# Minibinder design review: the HPt domain-containing protein from Endozoicomonas

Target sequence: MLDLTNLQQITDGNRAMLNSLLSEFVRTTDSDLKDLANAVSSQQKDLITRLSHRIKGAASIVGASELAELTGELETKGKQAHPDDSSELLNKIIDCYNDVSKEIDLYK

Starting binder sequence: SPTKKELVEYLDNLGERAKALGSEIGIRFYAFIREKYVEEDEDEDEESVDAFSGAADFADEVIEAAA

Backbone model:
């Protein structure tokens, strides 16, 4: 469930501009999630932290609050000295993002 | 970990770049981020700086796409 308040404020209600921001979010997050999945599989904790942080920031702006929360959890895991297995949290992030992406497609 | 001052400098550089490109969407994004995270939020704790950093990163991507 997207909360478009921030994007509406940025775009002053311009629909084409809002769709452009949503398209940029999808493009960058598709790429960042592929990289994040590889980083989790390779247990590269610095990269896990950086990529989670990037997705969290973008998700917060577009109003995808659950996605922002889940990626924030993974960012915290990446900062731990001995992080637990991140596969389950990554799967939740991917499932959440798929729902967000479908909602964006319906909106556009 | 950047300081808030370093993030403000980074954000203002992004704003100058958006203006040089003539990117309306970039200029609006910069103004929004500056108002929300610099002007309305005076906190410098880790949580506030982290949120600002994430927002600035996304603004950077938007402005880069306009280039």
């Amino acid at each position: 469930m997207l909360d478009l308040t921030n994007l509406q404020q940025i775009t002053d209600g311009n629909r084409a501009m809002l769709n452009s921001l949503l398209s940029e979010f999808v493009r960058t997050t598709d790429s960042d999630l592929k990289d994040l999945a590889n980083a989790v599989s390779s247990q590269q904790k610095d990269l896990i932290t950086r990529l989670s942080h990037r997705i969290k920031g973008a998700a917060s702006i577009v109003g995808a609050s659950e996605l922002a929360e889940l990626t924030g959890e993974l960012e915290t895991k990446g900062k731990q000295a001995h992080p637990d297995d991140s596969s389950e949290l990554l799967n939740k992030i991917i499932d959440c993002y798929n729902d967000v992406s479908k909602e964006i497609d319906l909106y556009k | 970990s950047p300081t808030k001052k370093e993030l403000v400098e980074y954000l203002d550089n992004l704003g100058e770049r958006a203006k040089a490109l003539g990117s309306e969407i970039g200029i609006r994004f910069y103004a929004f981020i500056r108002e929300k995270y610099v002007e309305e939020d005076e906190d410098e704790d880790e949580e506030s700086v982290d949120a600002f950093s994430g927002a600035a990163d996304f603004a950077d991507e938007v402005i880069e796409a306009a280039a």

All structures and binding effects here were computed, not measured, and would need confirming by experiment.

## Helix 2 and the target surface from N6 to L21

The binder bearing I25->R and D50->N was predicted to engage the target far less tightly than its parent, the starting design. In the parent, binder I25 lay against target M17 and L21. Binder D50, on helix 3, hydrogen-bonded to target H53 and formed a salt bridge with K56, close to the target's like-charged E75. The variant could not be placed reliably, so its contacts could not separate the two substitutions.

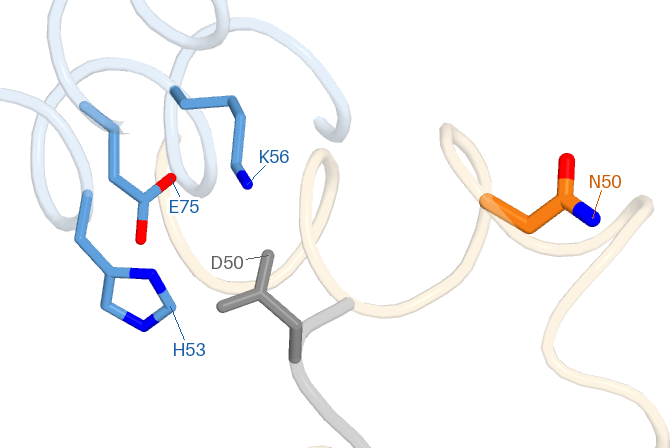
Binder D50->N overlaid on the parent's pose near target H53, K56 and E75, with the old side chain gray, the new one orange and target residues blue. Each close-up shows one of several predicted models, with close polar atoms joined by dashes; the description keeps to bonds found in a majority of the models.

One would have expected the variant with I25->R alone to bind far more weakly than the parent. It too lacked a dependable bound structure. Arginine was thus sufficient for a large loss, probably because it put a long, charged side chain where isoleucine had met the nonpolar M17 and L21 of the target.

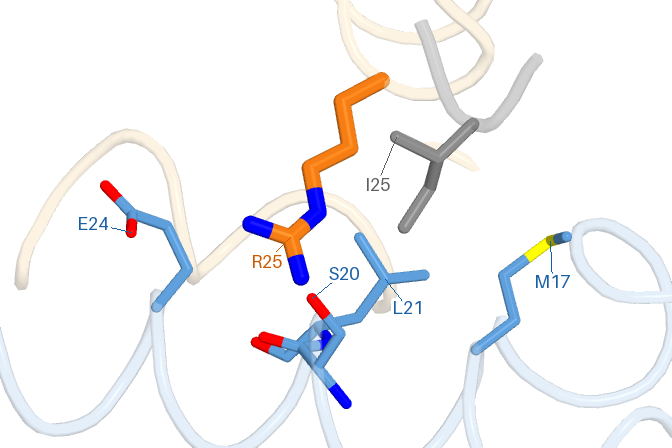
Binder I25->R overlaid on the parent's pose near target M17, S20, L21 and E24.

The variant combining F29->Y and F32->Y was projected to show much weaker binding than the parent. Binder F29 had rested on target I10, L21 and I61, and F32 on target N6, Q9 and I10. The binder shifted, leaving Y29 without a stable contact and Y32 only grazing target I10, while binder R28, K36 and F58 also lost contacts. Burying a hydroxyl without a partner is costly, which may explain the shift, though neither tyrosine was tested alone.

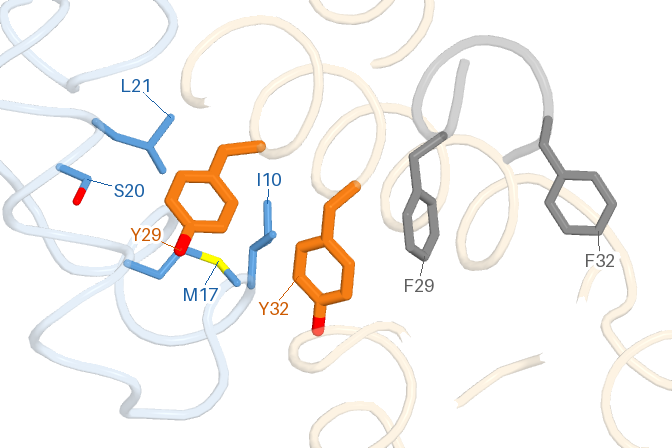
Binder F29->Y and F32->Y near target I10, M17, S20 and L21, with the parent overlaid on the variant's pose.

Given F29->W and E61->Q, the expectation was greatly diminished binding. Tryptophan kept the partners of F29 and added target L7. On helix 3, glutamine gave up salt bridges with target R27 and R54 but still touched T28 and hydrogen-bonded to R54. Binder D50 and D57 gained packing, while K36 lost its hydrogen bond to target N6. The larger ring or the lost charge pairs could have been responsible; the contacts did not settle which.

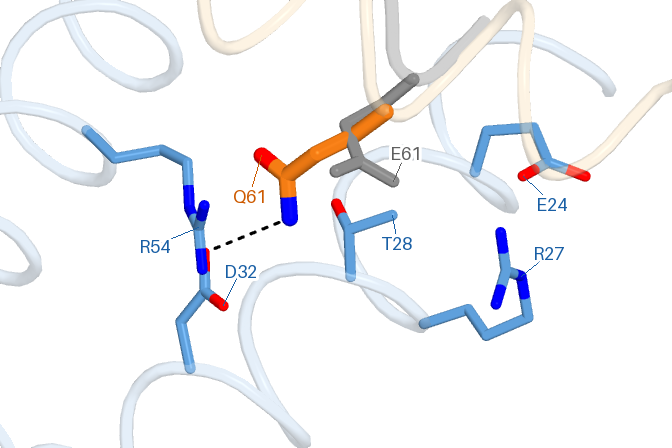
Binder E61->Q beside target E24, R27, T28, D32 and R54.

On the prediction, I called K36->R neutral for binding. Arginine hydrogen-bonded to target N6 just as lysine had, suggesting that either long, basic donor could serve. The starting design remained the parent.

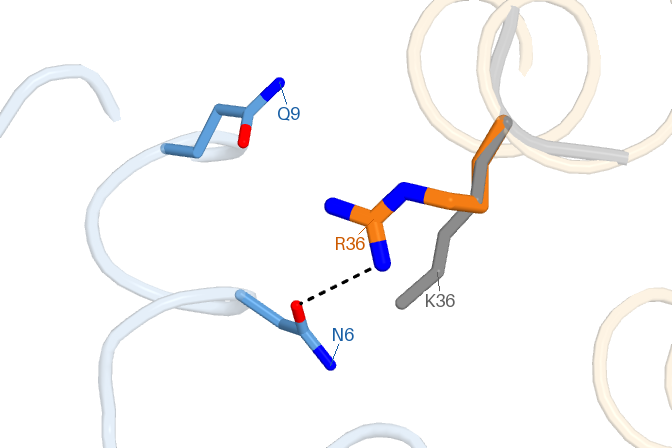
Binder K36->R beside target N6 and Q9.

The takeaway for F32->Q was that computed binding deteriorated sharply. Where the ring had spanned target N6, Q9 and I10, glutamine reached only I10, and binder K36 lost its bond to target N6. Although that surface is partly polar, it apparently favored a broad, flat face over a flexible amide.

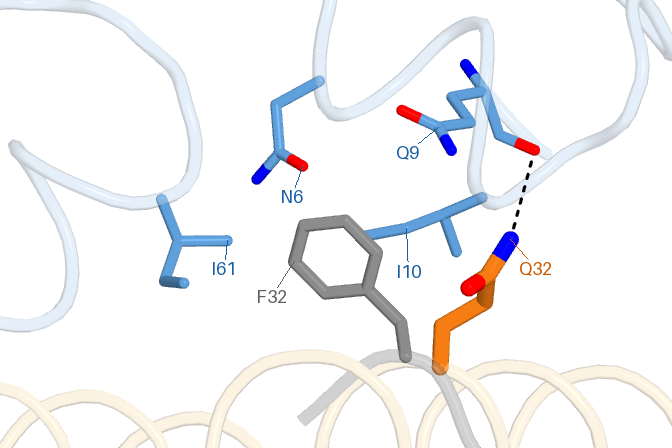
Binder F32->Q beside target N6, Q9, I10 and I61.

With F32->L, the binder was modelled as engaging the target much less tightly than the parent did. No trustworthy placement emerged. Nonpolar character alone therefore seemed insufficient to cover target N6, Q9 and I10, and the size and shape of phenylalanine probably mattered.

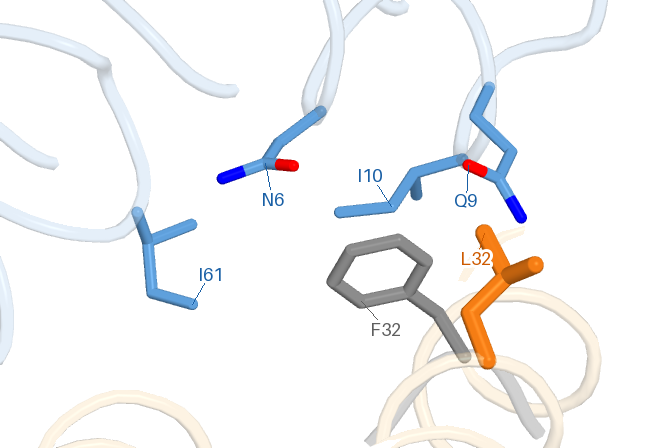
Binder F32->L overlaid on the parent's pose near target N6, Q9, I10 and I61.

## Helix 3 and the target's H53, K56 and E75

One would have expected the variant with R28->N and D50->N to bind more tightly than the parent. Binder N28 preserved the packing and backbone hydrogen bond that arginine had made with target I10, though it no longer reached M17. Binder N50 gave up the salt bridge but hydrogen-bonded to target H53, K56 and E75. A neutral amide both donates and accepts hydrogen bonds, so it plausibly suited this mixed-charge patch better than an aspartate that repelled target E75. Both substitutions were carried forward as the new parent, their separate contributions unknown.

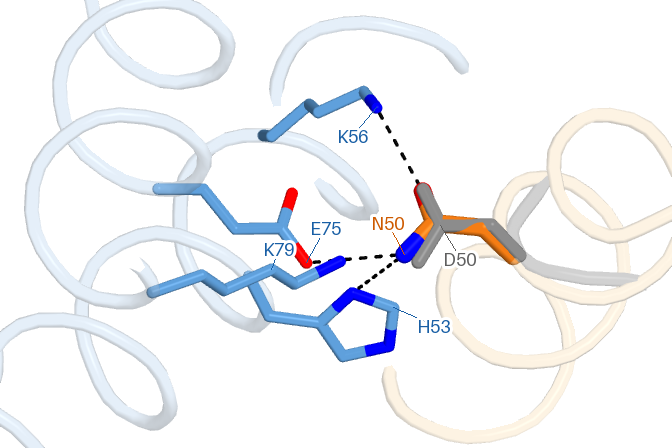
Binder D50->N beside target H53, K56, E75 and K79.

The variant with E35->D and N50->D was predicted to show weaker binding than this parent. Binder position 35 had no lasting target contact in either form, while D50 restored both the salt bridge to target K56 and the like-charge approach to E75. This supported a preference for the amide at position 50, although an indirect cost of D35, a poorer helix former than glutamate, could not be excluded.

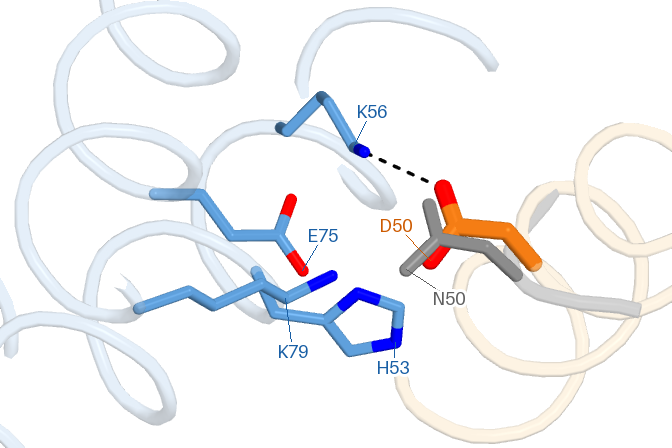
Binder N50->D beside target H53, K56, E75 and K79.

Given E24->T and S53->R, modelled binding was much diminished. Binder T24 still touched target M17, and R53 kept serine's hydrogen bond to target H53 while adding packing. Binder N50, however, lost its side-chain bonds to target H53, K56 and E75, and instead met H53 through packing and a backbone hydrogen bond. The bulky arginine may have displaced that network, but threonine's share was not isolated.

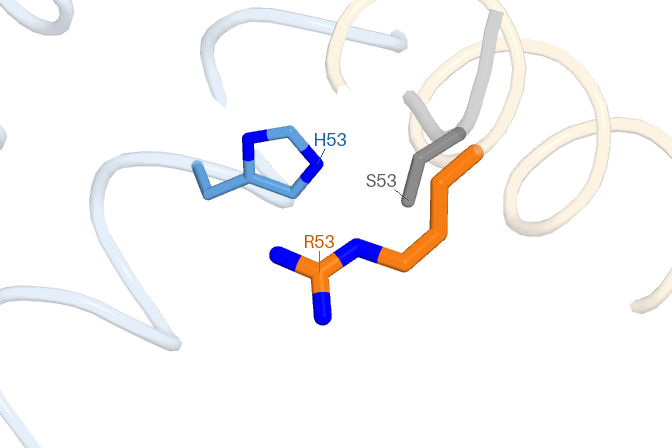
Binder S53->R beside target H53.

## Both helices around the target's L21 and R54

I judged A65->I a heavy loser for predicted binding. The binder's alanine had only brushed target E24; isoleucine pressed against it, and binder E61 lost its packing with target T28. A branched hydrocarbon beside a carboxylate probably offered little in return for disturbing the helix's fit.

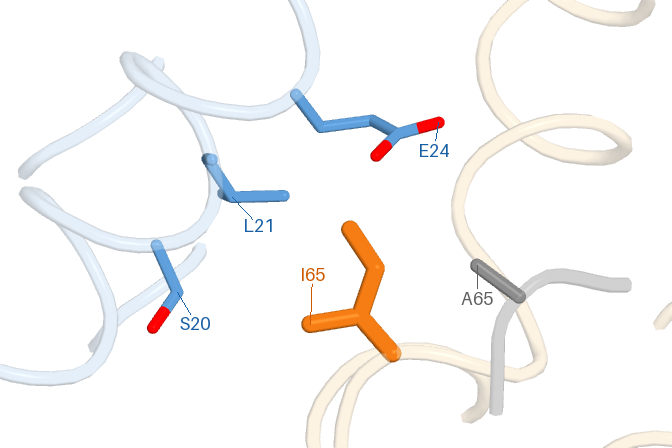
Binder A65->I near target S20, L21 and E24, with the parent overlaid on the variant's pose.

For I25->V with G54->M, the takeaway was a steep deterioration in expected binding. The bound arrangement was too uncertain to read. Valine shortened the side chain that had met target M17 and L21, and methionine added bulk where glycine had lightly touched target H53 and G57. Lost packing and crowding were both plausible causes.

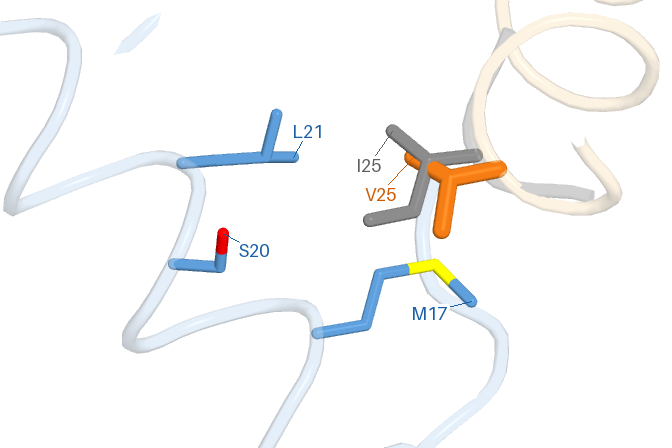
Binder I25->V beside target M17, S20 and L21.

The binder carrying F29->Y and D57->L was computed to hold the target far less tightly than the parent did. Again there was no reliable complex to inspect. Judging from the parent, tyrosine brought a hydroxyl toward the target's nonpolar I10, L21 and I61, while leucine removed an acid near target H53 and R54. Either could have been a chemical mismatch.

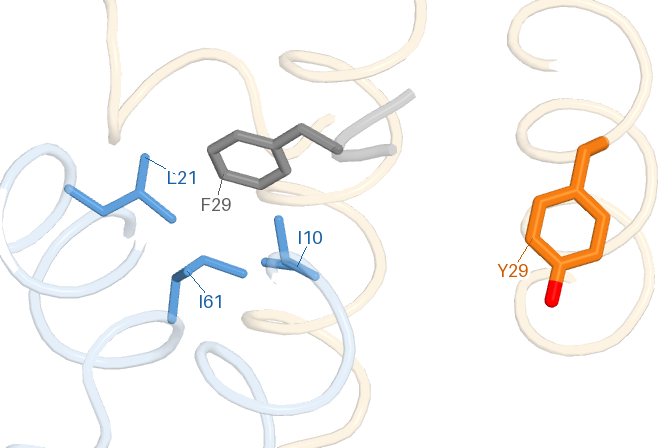
Binder F29->Y overlaid on the parent's pose near target I10, L21 and I61.

One would have expected the E61->R variant to bind more tightly than the parent. Glutamate had paired with target R27 and R54 but sat near the target's acidic E24. Arginine kept the contact with target T28, formed a salt bridge with target D32 and lay along R54 despite their like charges. Binder D57 gained a salt bridge to that R54, while binder F58 lost contact with target V62. The charge reversal likely paid off by reaching a new acidic partner while D57 took over an old basic one. This variant became the parent.

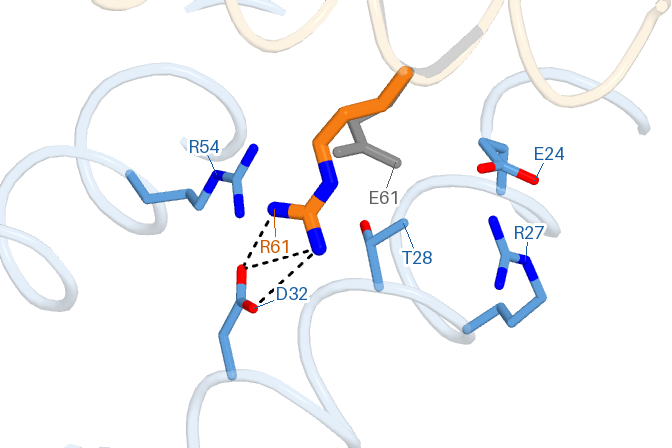
Binder E61->R beside target E24, R27, T28, D32 and R54.

## The target's I10, M17 and I61 patch and its rim

Added to this parent, K36->R was projected to give binding on par with it. The hydrogen bond to target N6 again survived the exchange, and with no evident benefit from arginine, lysine stayed.

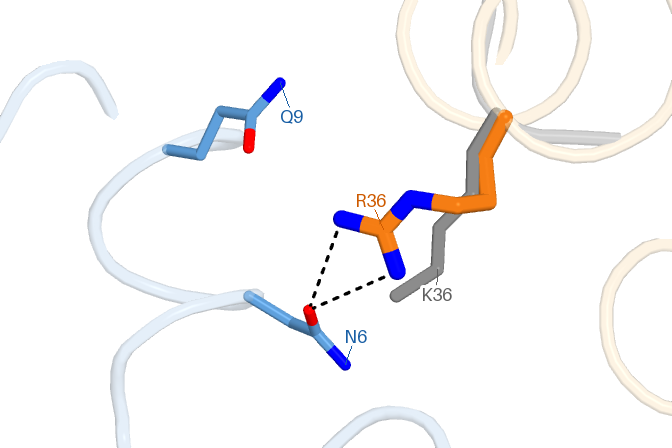
Binder K36->R beside target N6 and Q9.

Given N13->S and I25->R, the prediction was for severely diminished binding. Binder position 13, on helix 1, made no stable target contact before or after. R25 still lay against target M17 and L21 and added a hydrogen bond to S20, and binder I33, Y37 and G54 gained contacts. Yet binder E24 lost target M17, and binder N28 lost both its packing and its hydrogen bond with target I10. Arginine apparently fitted only at its neighbors' expense, consistent with its earlier effect alone.

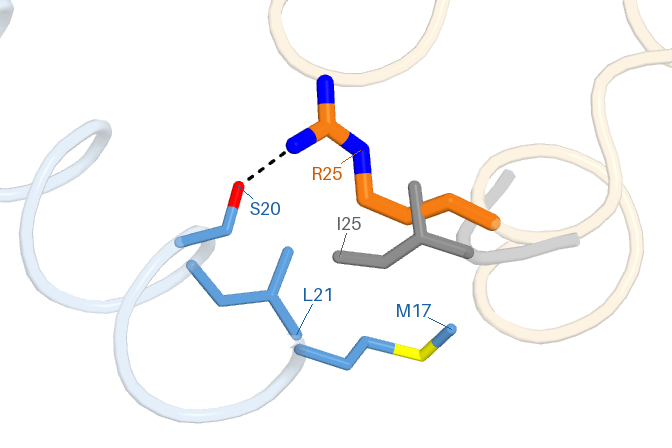
Binder I25->R beside target M17, S20 and L21.

I rated E24->N with F29->Y a loser by a wide margin in computed binding. Binder N24 merely skimmed target M17, and Y29 kept target I10 and I61 but lost L21. Binder K36 let go of target N6, while the backbone of binder G54 gained a bond to target H53. Every variant containing Y29 had fared badly, suggesting an unwelcome hydroxyl, but each had also carried another substitution.

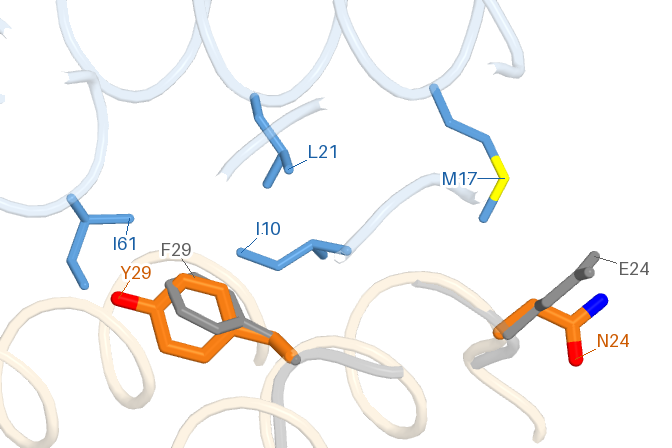
Binder F29->Y and E24->N beside target I10, M17, L21 and I61.

The takeaway for A59->L was that predicted binding held about steady. Neither side chain made a persistent target contact. Binder F29 lost its packing with target L21 and K36 its bond to target N6, so neither interaction seemed indispensable. The substitution was not kept.

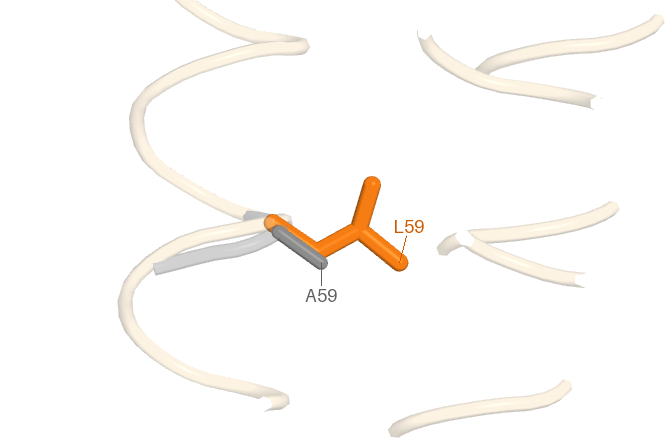
Binder A59->L, with no target residue near enough to be drawn.

The binder bearing F29->L was predicted to engage the target about as tightly as the parent did. Leucine made only glancing contact with target I10, L21 and I61, and binder K36 lost its bond to target N6. Meanwhile binder F32 and I33 settled against target I61, and the G54 backbone bonded to target H53, which may have compensated for the smaller side chain. The parent retained F29.

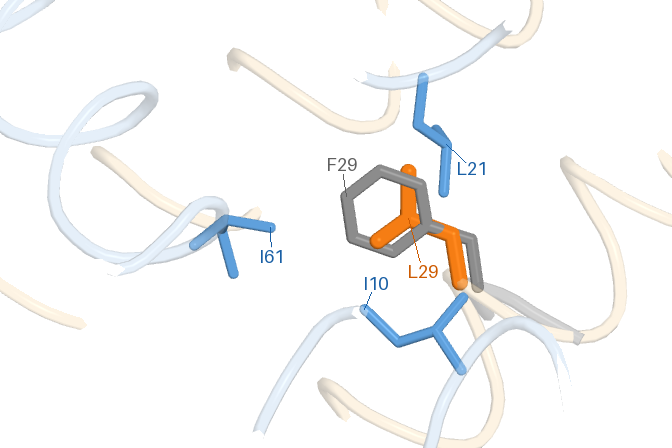
Binder F29->L beside target I10, L21 and I61.

## The interface as a whole

The best design carried R28->N, D50->N and E61->R. It was predicted to bind better than the starting design, with a confidently modelled interface.

Final binder sequence: SPTKKELVEYLDNLGERAKALGSEIGINFYAFIREKYVEEDEDEDEESVNAFSGAADFADRVIEAAA

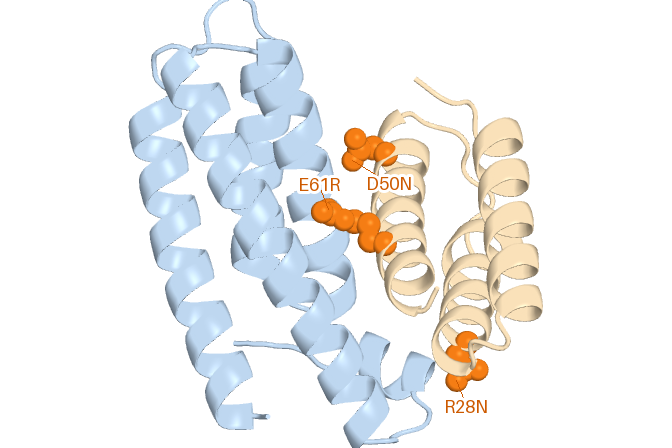
The final complex, with the target pale blue, the binder pale orange and side chains that differ from the start shown as orange spheres.

The predictions favored nonpolar cover for the target's I10, M17, L21 and I61. On binder helix 2, that meant isoleucine at 25, phenylalanine at 32 and either phenylalanine or leucine at 29. On helix 3, binder A55, F58 and V62 extended this cover, with F58 against target F25, A58 and I61, although none of these positions was varied.

Around that core, the predictions favored polar side chains matched to all their neighbors. Binder N50 served target H53, K56 and E75, and was adopted together with N28 at the backbone of target I10. Binder R61 paired with target D32, leaving D57 to pair with target R54. Position 36 accepted lysine or arginine, and the untested binder E46 formed a salt bridge with target K79.

The predictions argued most directly against arginine at binder position 25, glutamine or leucine at 32, and isoleucine at 65. Tyrosine or tryptophan at 29, aspartate at 50, bulky residues at 53 or 54 and leucine at 57 also looked unfavorable, though only in paired substitutions. Added contacts were a poor guide by themselves, since several variants gained them and still lost predicted affinity.